# Substitutions in a minibinder for indolepyruvate ferredoxin oxidoreductase

The target is indolepyruvate ferredoxin oxidoreductase subunit alpha from an unclassified Streptomyces, possibly a single domain of it.

Target sequence: MSYVITASCVDRKDRSCMAACPVDCIDTTDGDRMVYIDAELCIDCGSCLVSCPVDAPKSRGSLDGGEEPFAAINDLWYEDPDAARAEVASHVGEAP

Starting binder: NSGSVEERLRVVREVIAAFERIGREHPELAAEFRRRIRAARTMLAEDPSGAISEETILTLKMVYGLLSRALPGERDRLRRLMRRLMRAQ

A model of the two together, with the target as the first chain:
């Protein structure tokens, strides 16, 4: 259905994916350690993965067990950003 | 049913009208914006069942992407409108 930004983005925030997205469905704030894909708007084109130097974007269908929590995290950010930030920290630890 | 056919159509029409208004307010935008907006309105009018096609939704998403980049000051408002559209479907 959509792409998901996974743990490789955390504390990298390269942002090439944001520039590459034809429907502008990837967002973040200065207070976030990663960027997040809005699955409601995503058209499943994969441009974000192609552009990312750390391969953080993945298709939902290709997530492995370590990456699966990030599908929920991306979705949560568009409803409750503070909760999403807490989940990121839970999975990858405190900011350096 | 997430909403009536009437509600889904009302939101789609609201999105198209918003895009048309922006097109009038910003004549410097490329003709591509206007063509895509007209295509969305035509596809919507041609659906006898009142169902909103995936092609219409995709067209509106592409217009949103073009407008949000061309007019960064409108991005937050347009994104909220698009999320309302997607939730109505």
């Amino acid at each position: 259905m959509s792409y998901v930004i996974t743990a490789s983005c955390v504390d990298r925030k390269d942002r090439s994916c944001m520039a590459a997205c034809p429907v502008d469905c990837i967002d973040t704030t200065d207070g976030d350690r990663m960027v997040y894909i809005d699955a409601e708007l995503c058209i499943d084109c994969g441009s974000c993965l192609v552009s990312c130097p750390v391969d953080a974007p993945k298709s939902r269908g290709s997530l492995d067990g370590g990456e699966e929590p990030f599908a929920a995290i991306n979705d949560l950010w568009y409803e409750d950003p503070d909760a999403a930030r807490a989940e990121v920290a839970s999975h990858v630890g405190e900011a350096p | 049913n997430s909403g009536s056919v009437e509600e889904r159509l009302r939101v789609v029409r609201e999105v198209i009208a918003a895009f048309e208004r922006i097109g009038r307010e910003h004549p410097e935008l490329a003709a591509e914006f206007r063509r895509r907006i007209r295509a969305a309105r035509t596809m919507l009018a041609e659906d006898p069942s009142g169902a909103i096609s995936e092609e219409t939704i995709l067209t509106l998403k592409m217009v949103y992407g073009l407008l949000s980049r061309a007019l960064p000051g409108e991005r937050d408002r347009l994104r909220r409108l698009m999320r309302r559209l997607m939730r109505a479907q």

All structures and effects described here come from computational predictions, and none is measured.

1. The first round makes D76R in helix 4 of the binder, where Asp76 has no lasting contact with the target. With this substitution, predicted binding holds steady. Arg76 also finds no partner, although the binder's Tyr64 comes to rest against the target's Leu41. The starting sequence remains the working design.

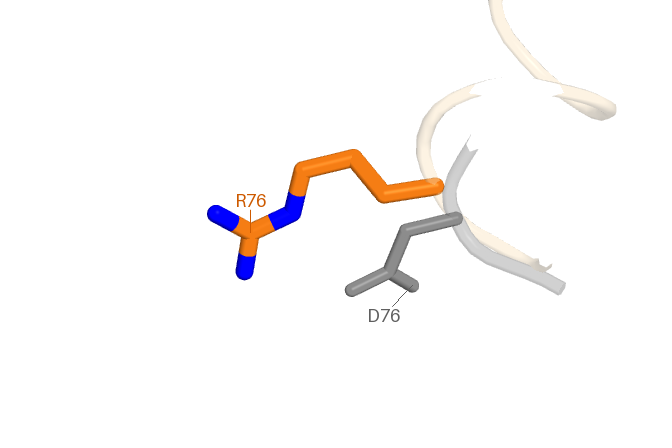
Close-up of D76R, with no target residue near enough to draw; close-ups show old side chains in gray, new ones in orange and target residues in blue. Throughout, dashed lines are the polar contacts of just the one model drawn; the description keeps to bonds found in a majority of the models.

2. This round combines R69L, R75Q and M82L. Arg69 hydrogen-bonds to the target backbone at Met18 and Cys21, Arg75 forms salt bridges with the target's Asp24 and Asp27, and Met82 grazes its Leu41. The variant, set against the working design, is predicted to be a much weaker binder and is dropped. It has no reliable placement on the target, plausibly because leucine lacks arginine's hydrogen-bond donors and glutamine lacks its charge.

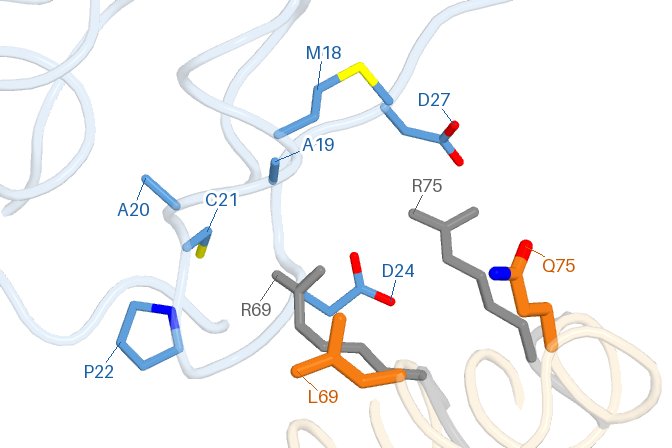
R69L and R75Q, overlaid on the earlier pose near target Met18, Cys21, Asp24 and Asp27.

3. Next come K61W, R79I and M82S. Lys61 lies along the target's Val23 and Leu41 and hydrogen-bonds to the backbone at Glu40 and Leu41. Arg79 pairs with the target's Asp27, and Met82 brushes its Leu41. Following these substitutions, the binder is expected to bind far less tightly, and they are discarded. The complex becomes uncertain, perhaps because neither a rigid indole nor a short branched chain can mimic a flexible, positively tipped one.

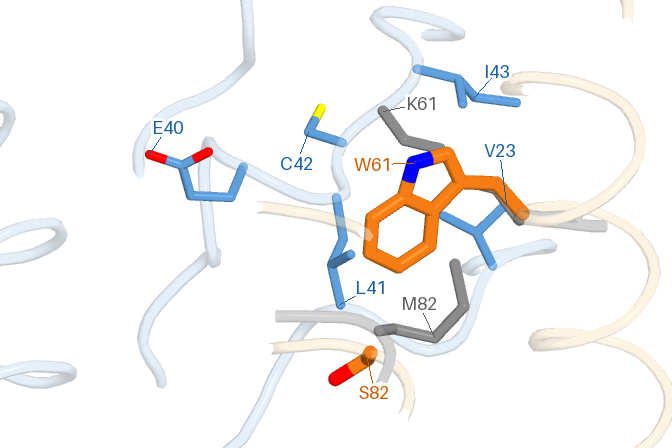
K61W and M82S, overlaid on the earlier pose beside target Val23, Glu40 and Leu41.

4. I52V shortens a binder loop residue that makes no persistent target contact. With I52V, computed binding is essentially unchanged. Valine likewise stays clear of the target, so the missing carbon appears to matter little. The working design keeps Ile52.

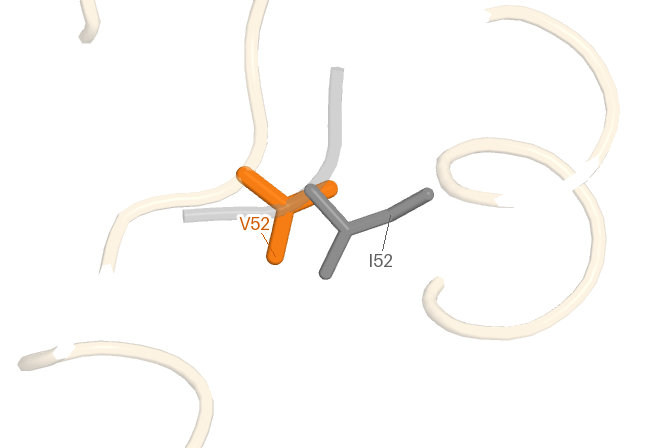
I52V, with no target residue close enough to draw.

5. G65Y adds an aromatic side chain in helix 3, where Gly65 skims the target's Pro22, Val23 and Asp24. The variant is modelled as a far weaker binder than the working design, and glycine stays. No dependable arrangement emerges. The helix probably passes so close to this target loop that a ring has no room.

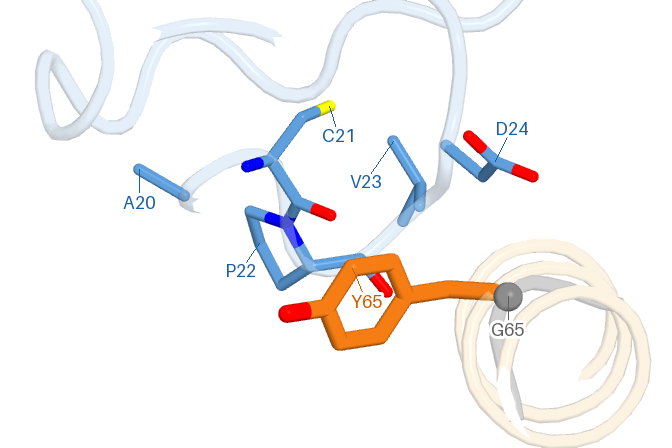
G65Y, overlaid on the earlier pose beside target Pro22, Val23 and Asp24.

6. K61A, R75T and M86I are made together. Lys61 touches the target's Val23, Glu40 and Leu41, Arg75 engages its Asp24, Ile26 and Asp27, and Met86 leans on its Glu40. Following these changes, the binder is predicted to hold the target much less tightly, and none is kept. Its position is unresolved. Alanine and threonine lack both the reach and the charge of the residues they replace, a likely cost, though the individual effects cannot be separated.

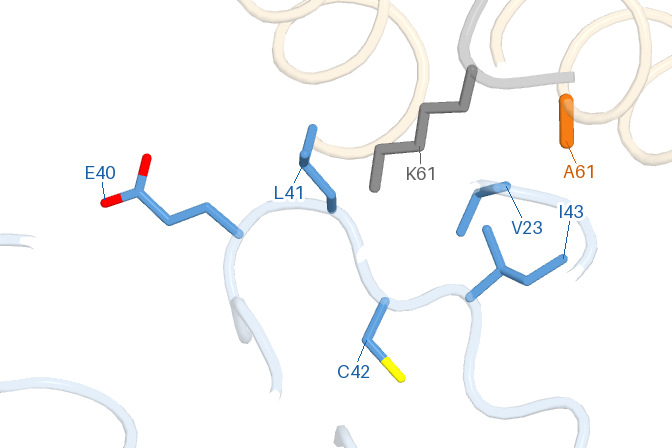
K61A beside target Val23, Glu40, Leu41, Cys42 and Ile43.

7. R83E reverses a charge in helix 4. Arg83 forms salt bridges with the target's Asp38 and Glu79 and rests against its Tyr78. With R83E, predicted binding weakens sharply, so arginine is retained. The variant finds no convincing fit, presumably because a carboxylate among carboxylates turns attraction into repulsion.

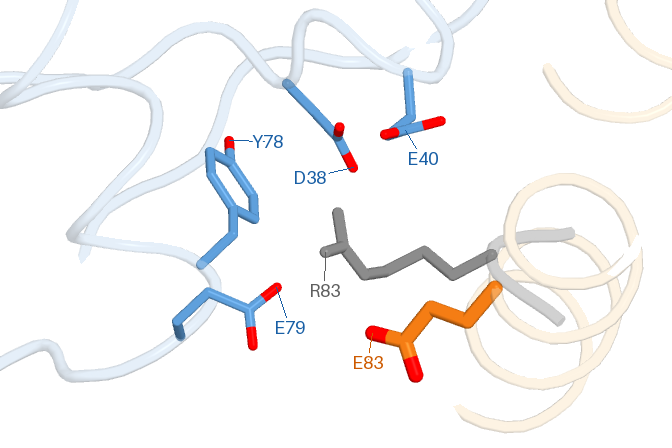
R83E, overlaid on the earlier pose among target Asp38, Glu40, Tyr78 and Glu79.

8. This round makes M62N, Y64I and R79Y. Met62 lightly touches the target's Pro22, Val23 and Ile43. Tyr64 covers the target's Val23 and Asp24 and hydrogen-bonds to the latter's backbone, while Arg79 pairs with its Asp27. The variant is a much weaker predicted binder than the working design and is set aside. It cannot be placed with assurance. Losing the tyrosine hydroxyl, the arginine charge or the nonpolar methionine could each contribute.

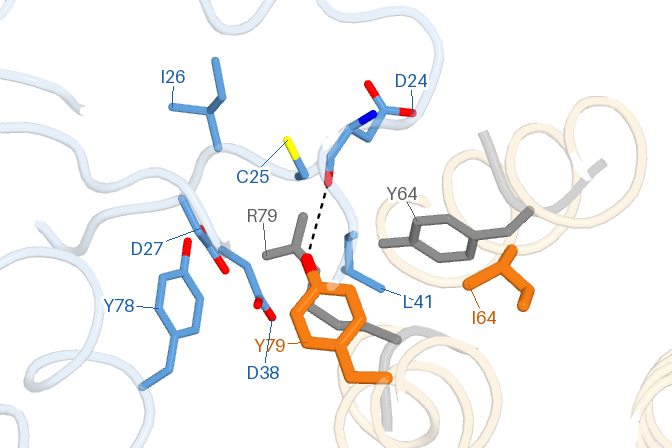
Y64I and R79Y near target Asp24, Asp27, Leu41 and Tyr78.

9. Y64M, S68N and R75Q all alter neighbors of the target's Asp24: Tyr64 hydrogen-bonds to its backbone, Ser68 also hydrogen-bonds to it, and Arg75 bridges it and Asp27. Following these substitutions, the binder is expected to bind less tightly, and the working design stands. Asn68 and Gln75 both hydrogen-bond to Asp24, but Met64 makes only glancing contact. The binder's Arg79 gains a salt bridge to Asp24, its Arg83 loses one to the target's Glu79, and its Asp76 sits near the like-charged target Asp27. Neutral donors seem to preserve the fit while only partly replacing the lost interactions.

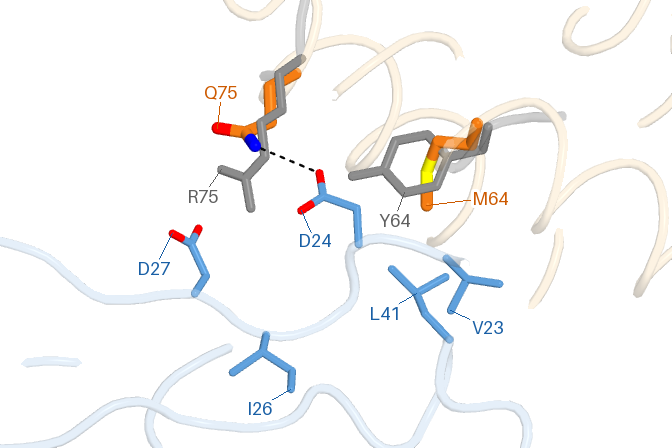
Y64M and R75Q with target Val23, Asp24, Ile26, Asp27 and Leu41.

10. S68K lengthens the helix 3 serine that sits against the target's Asp24 and hydrogen-bonds to it. With S68K, modelled binding weakens greatly, and serine stays. Lys68 does form a salt bridge with the target's Asp27 and a hydrogen bond to the Asp24 backbone. However, the binder's Tyr64 loses its hold on Asp24, and Arg75 loses its salt bridge there. The long side chain apparently disrupts a network worth more than the ion pair it adds.

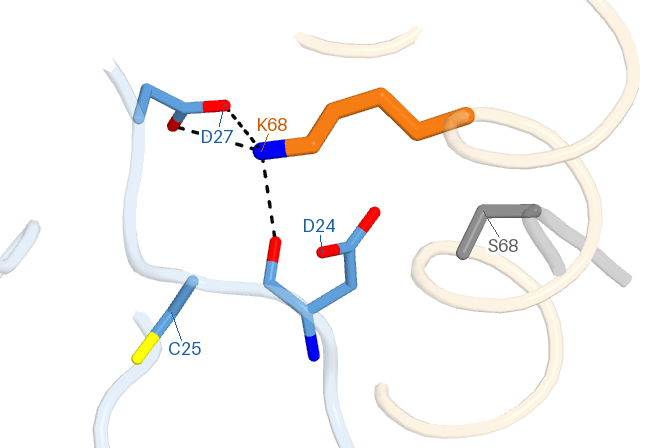
S68K beside target Asp24, Cys25 and Asp27.

11. R69N, M82S and R83Y follow. Arg69 reaches the target backbone at Met18 and Cys21, Met82 grazes the target's Leu41, and Arg83 pairs with its Asp38 and Glu79. Against the working design, this variant is computed to be a far weaker binder and is not adopted. Its docking is indeterminate. Asparagine may be too short to reach the backbone, and tyrosine offers the acids no positive charge.

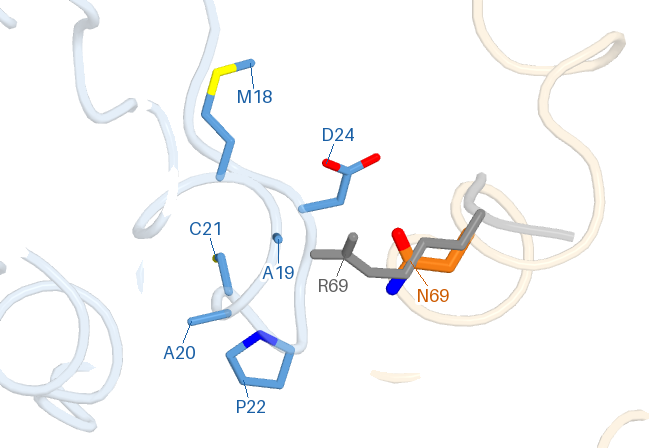
R69N, overlaid on the earlier pose along target Met18 to Pro22 and Asp24.

12. E6A and L9A in helix 1 accompany R38S in helix 2. None of these binder residues maintains a target contact. Following the substitutions, the binder is predicted to bind more tightly, and it becomes the working design. The new residues also stay off the target, so contacts do not explain the gain. An indirect effect on the binder's fold is possible.

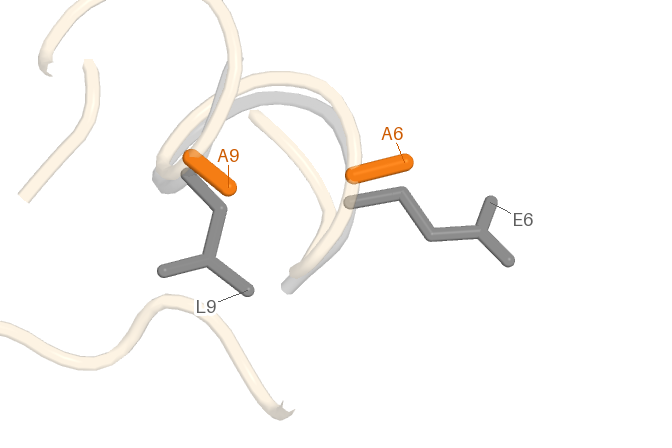
E6A and L9A, with no target residue close enough to draw.

13. This round makes S68Y, R79M and M86H. Ser68 hydrogen-bonds to the target's Asp24, Arg79 pairs with its Asp27, and Met86 lies against its Glu40. With these changes, predicted binding falls steeply, and they are rejected. No trustworthy complex results. Tyrosine may crowd the Asp24 site, as lysine seems to, and methionine cannot form the salt bridge.

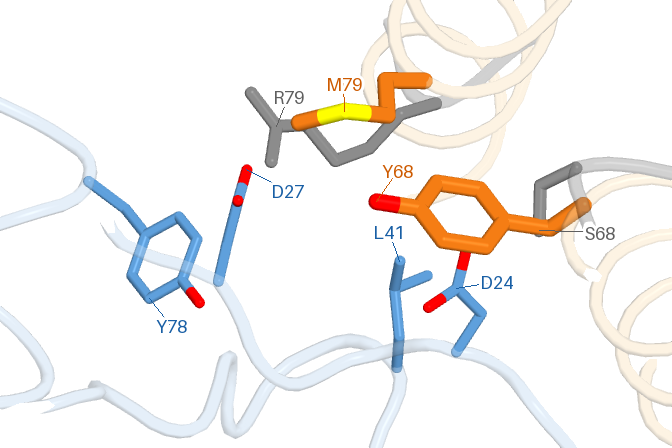
S68Y and R79M, overlaid on the earlier pose near target Asp24, Asp27, Leu41 and Tyr78.

14. R35I and R36L in helix 2 join D76R in helix 4, all at binder positions without lasting target contact. The variant is a stronger predicted binder than the working design and replaces it. Ile35 and Leu36 remain off the interface, but Arg76 now forms a salt bridge with the target's Asp27. The binder's Arg75, Arg79 and Met82 settle against the target's Asp27, Tyr78 and Leu41, respectively. Meanwhile, Lys61 loses its hydrogen bond to the target's Leu41, Tyr64 eases away from Asp24, and Arg83 gives up a salt bridge to Glu40. The new ion pair may help, but D76R alone changes little in round 1, so it cannot take sole credit.

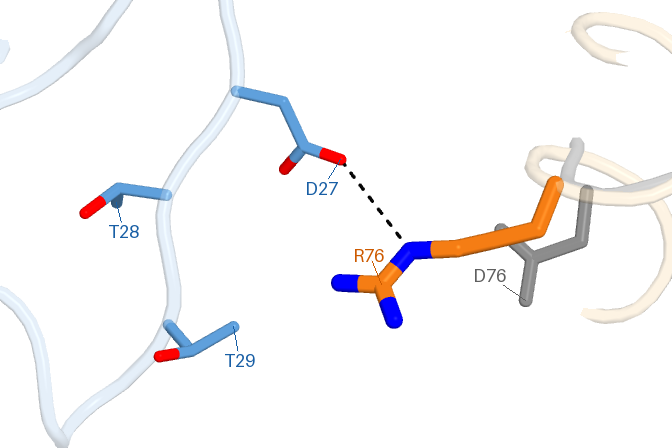
D76R beside target Asp27, Thr28 and Thr29.

15. S68Y is now combined with M82A and R83N. Ser68 hydrogen-bonds to the target's Asp24, Met82 rests on its Leu41, and Arg83 bridges its Asp38 and Glu79 while touching Glu40 and Tyr78. Following these substitutions, the binder is expected to bind much less tightly, and none is carried forward. Its orientation is in doubt. Added bulk at 68, reduced nonpolar contact at 82 and lost charge at 83 are all plausible causes.

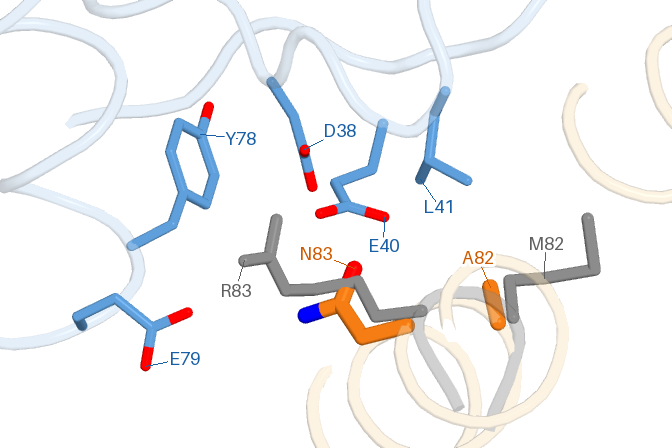
M82A and R83N, overlaid on the earlier pose near target Asp38, Glu40, Leu41, Tyr78 and Glu79.

16. D47I replaces an acidic helix 2 residue that has no regular contact with the target. With D47I, predicted binding improves, and the variant becomes the working design. Ile47 does not engage the target either, leaving no direct explanation. Removing a negative charge might suit an acidic partner, or the effect may act through the binder's fold.

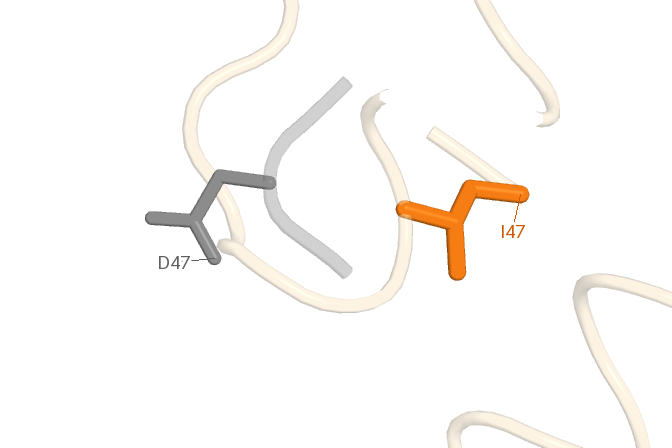
D47I, with the old binder overlaid on the new pose and no target residue close enough to draw.

17. This round makes G65E, R75D and R87Q. Gly65 skims the target's Pro22 to Asp24, Arg75 pairs with its Asp24 and Asp27, and Arg87 pairs with its Glu40 and Glu79. The variant is modelled as a far weaker binder than the working design and is dropped. It has no well-defined position. Each change makes the binder more negative opposite acidic residues, and glutamate may also be too large for position 65.

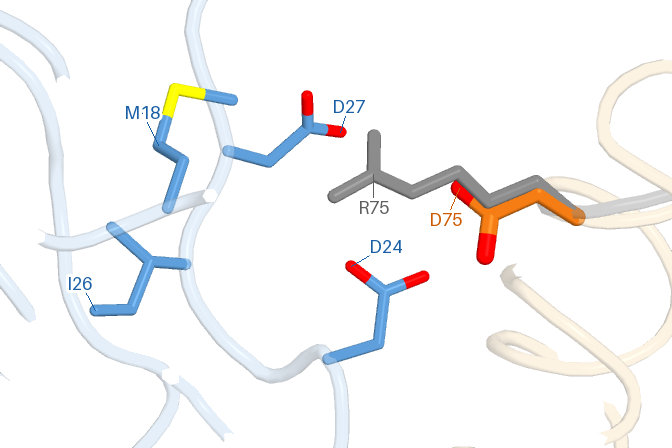
R75D, overlaid on the earlier pose near target Met18, Asp24, Ile26 and Asp27.

18. G65E is next combined with R79Y and M82E. Gly65 lies close to the target's Pro22 to Asp24, Arg79 pairs with its Asp27 and rests on Tyr78, and Met82 contacts its Leu41. Following these changes, the binder is predicted to bind far less tightly, and the working design is unchanged. The complex is again unreliable, possibly through crowding at 65, loss of the salt bridge at 79, or a carboxylate set against leucine.

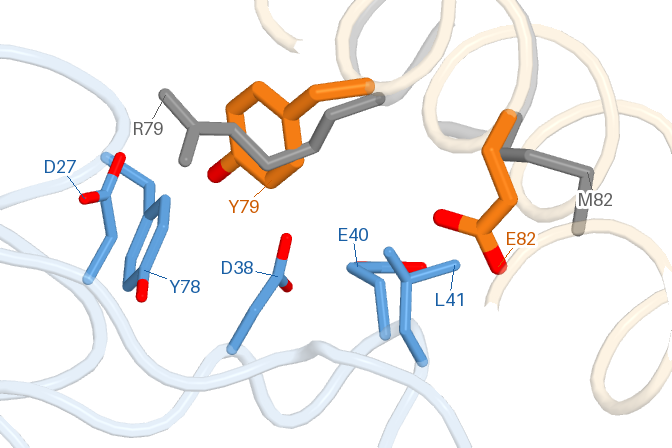
R79Y and M82E, overlaid on the earlier pose near target Asp27, Glu40, Leu41 and Tyr78.

The best design is that of round 16, which carries E6A, L9A, R35I, R36L, R38S, D47I and D76R. It is predicted to bind far better than the starting binder, with a confidently modelled interface.

Final binder: NSGSVAERARVVREVIAAFERIGREHPELAAEFRILISAARTMLAEIPSGAISEETILTLKMVYGLLSRALPGERRRLRRLMRRLMRAQ

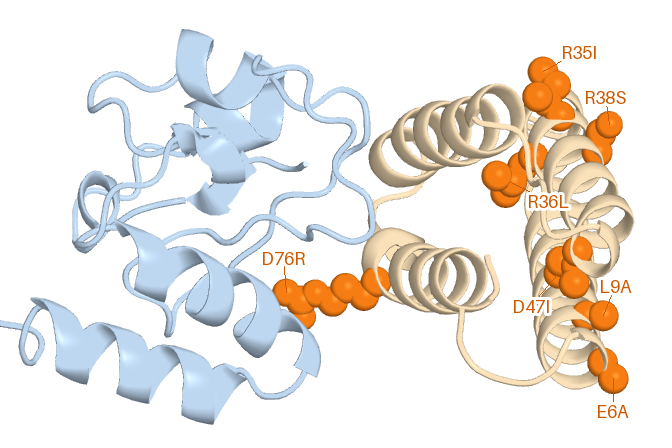
The final complex, with the target pale blue, the binder pale orange and side chains that differ from the start as orange spheres.

The predictions favor a binder that meets this acidic target with long, positive side chains. On helix 4, Arg75, Arg76 and Arg79 gather around the target's Asp27, with Arg75 also reaching Asp24, while Arg83 and Arg87 serve its Asp38, Glu40 and Glu79. On helix 3, Lys61 and Arg69 donate hydrogen bonds to the target backbone. Tyr64 and a small, polar Ser68 hydrogen-bond to the target's Asp24, and Gly65 allows close approach. Nonpolar contact comes from Leu58, Met62 and Met82, against the target's Ile43, Pro22 and Leu41, respectively.

The predictions disfavor bulk at 65, a long side chain at 68 even when it adds a salt bridge, and acid at 83. Removing the other interface arginines or Lys61 also appears costly, though that evidence comes from combined substitutions. Every favored step leaves the original contact residues in place and changes positions outside the starting interface.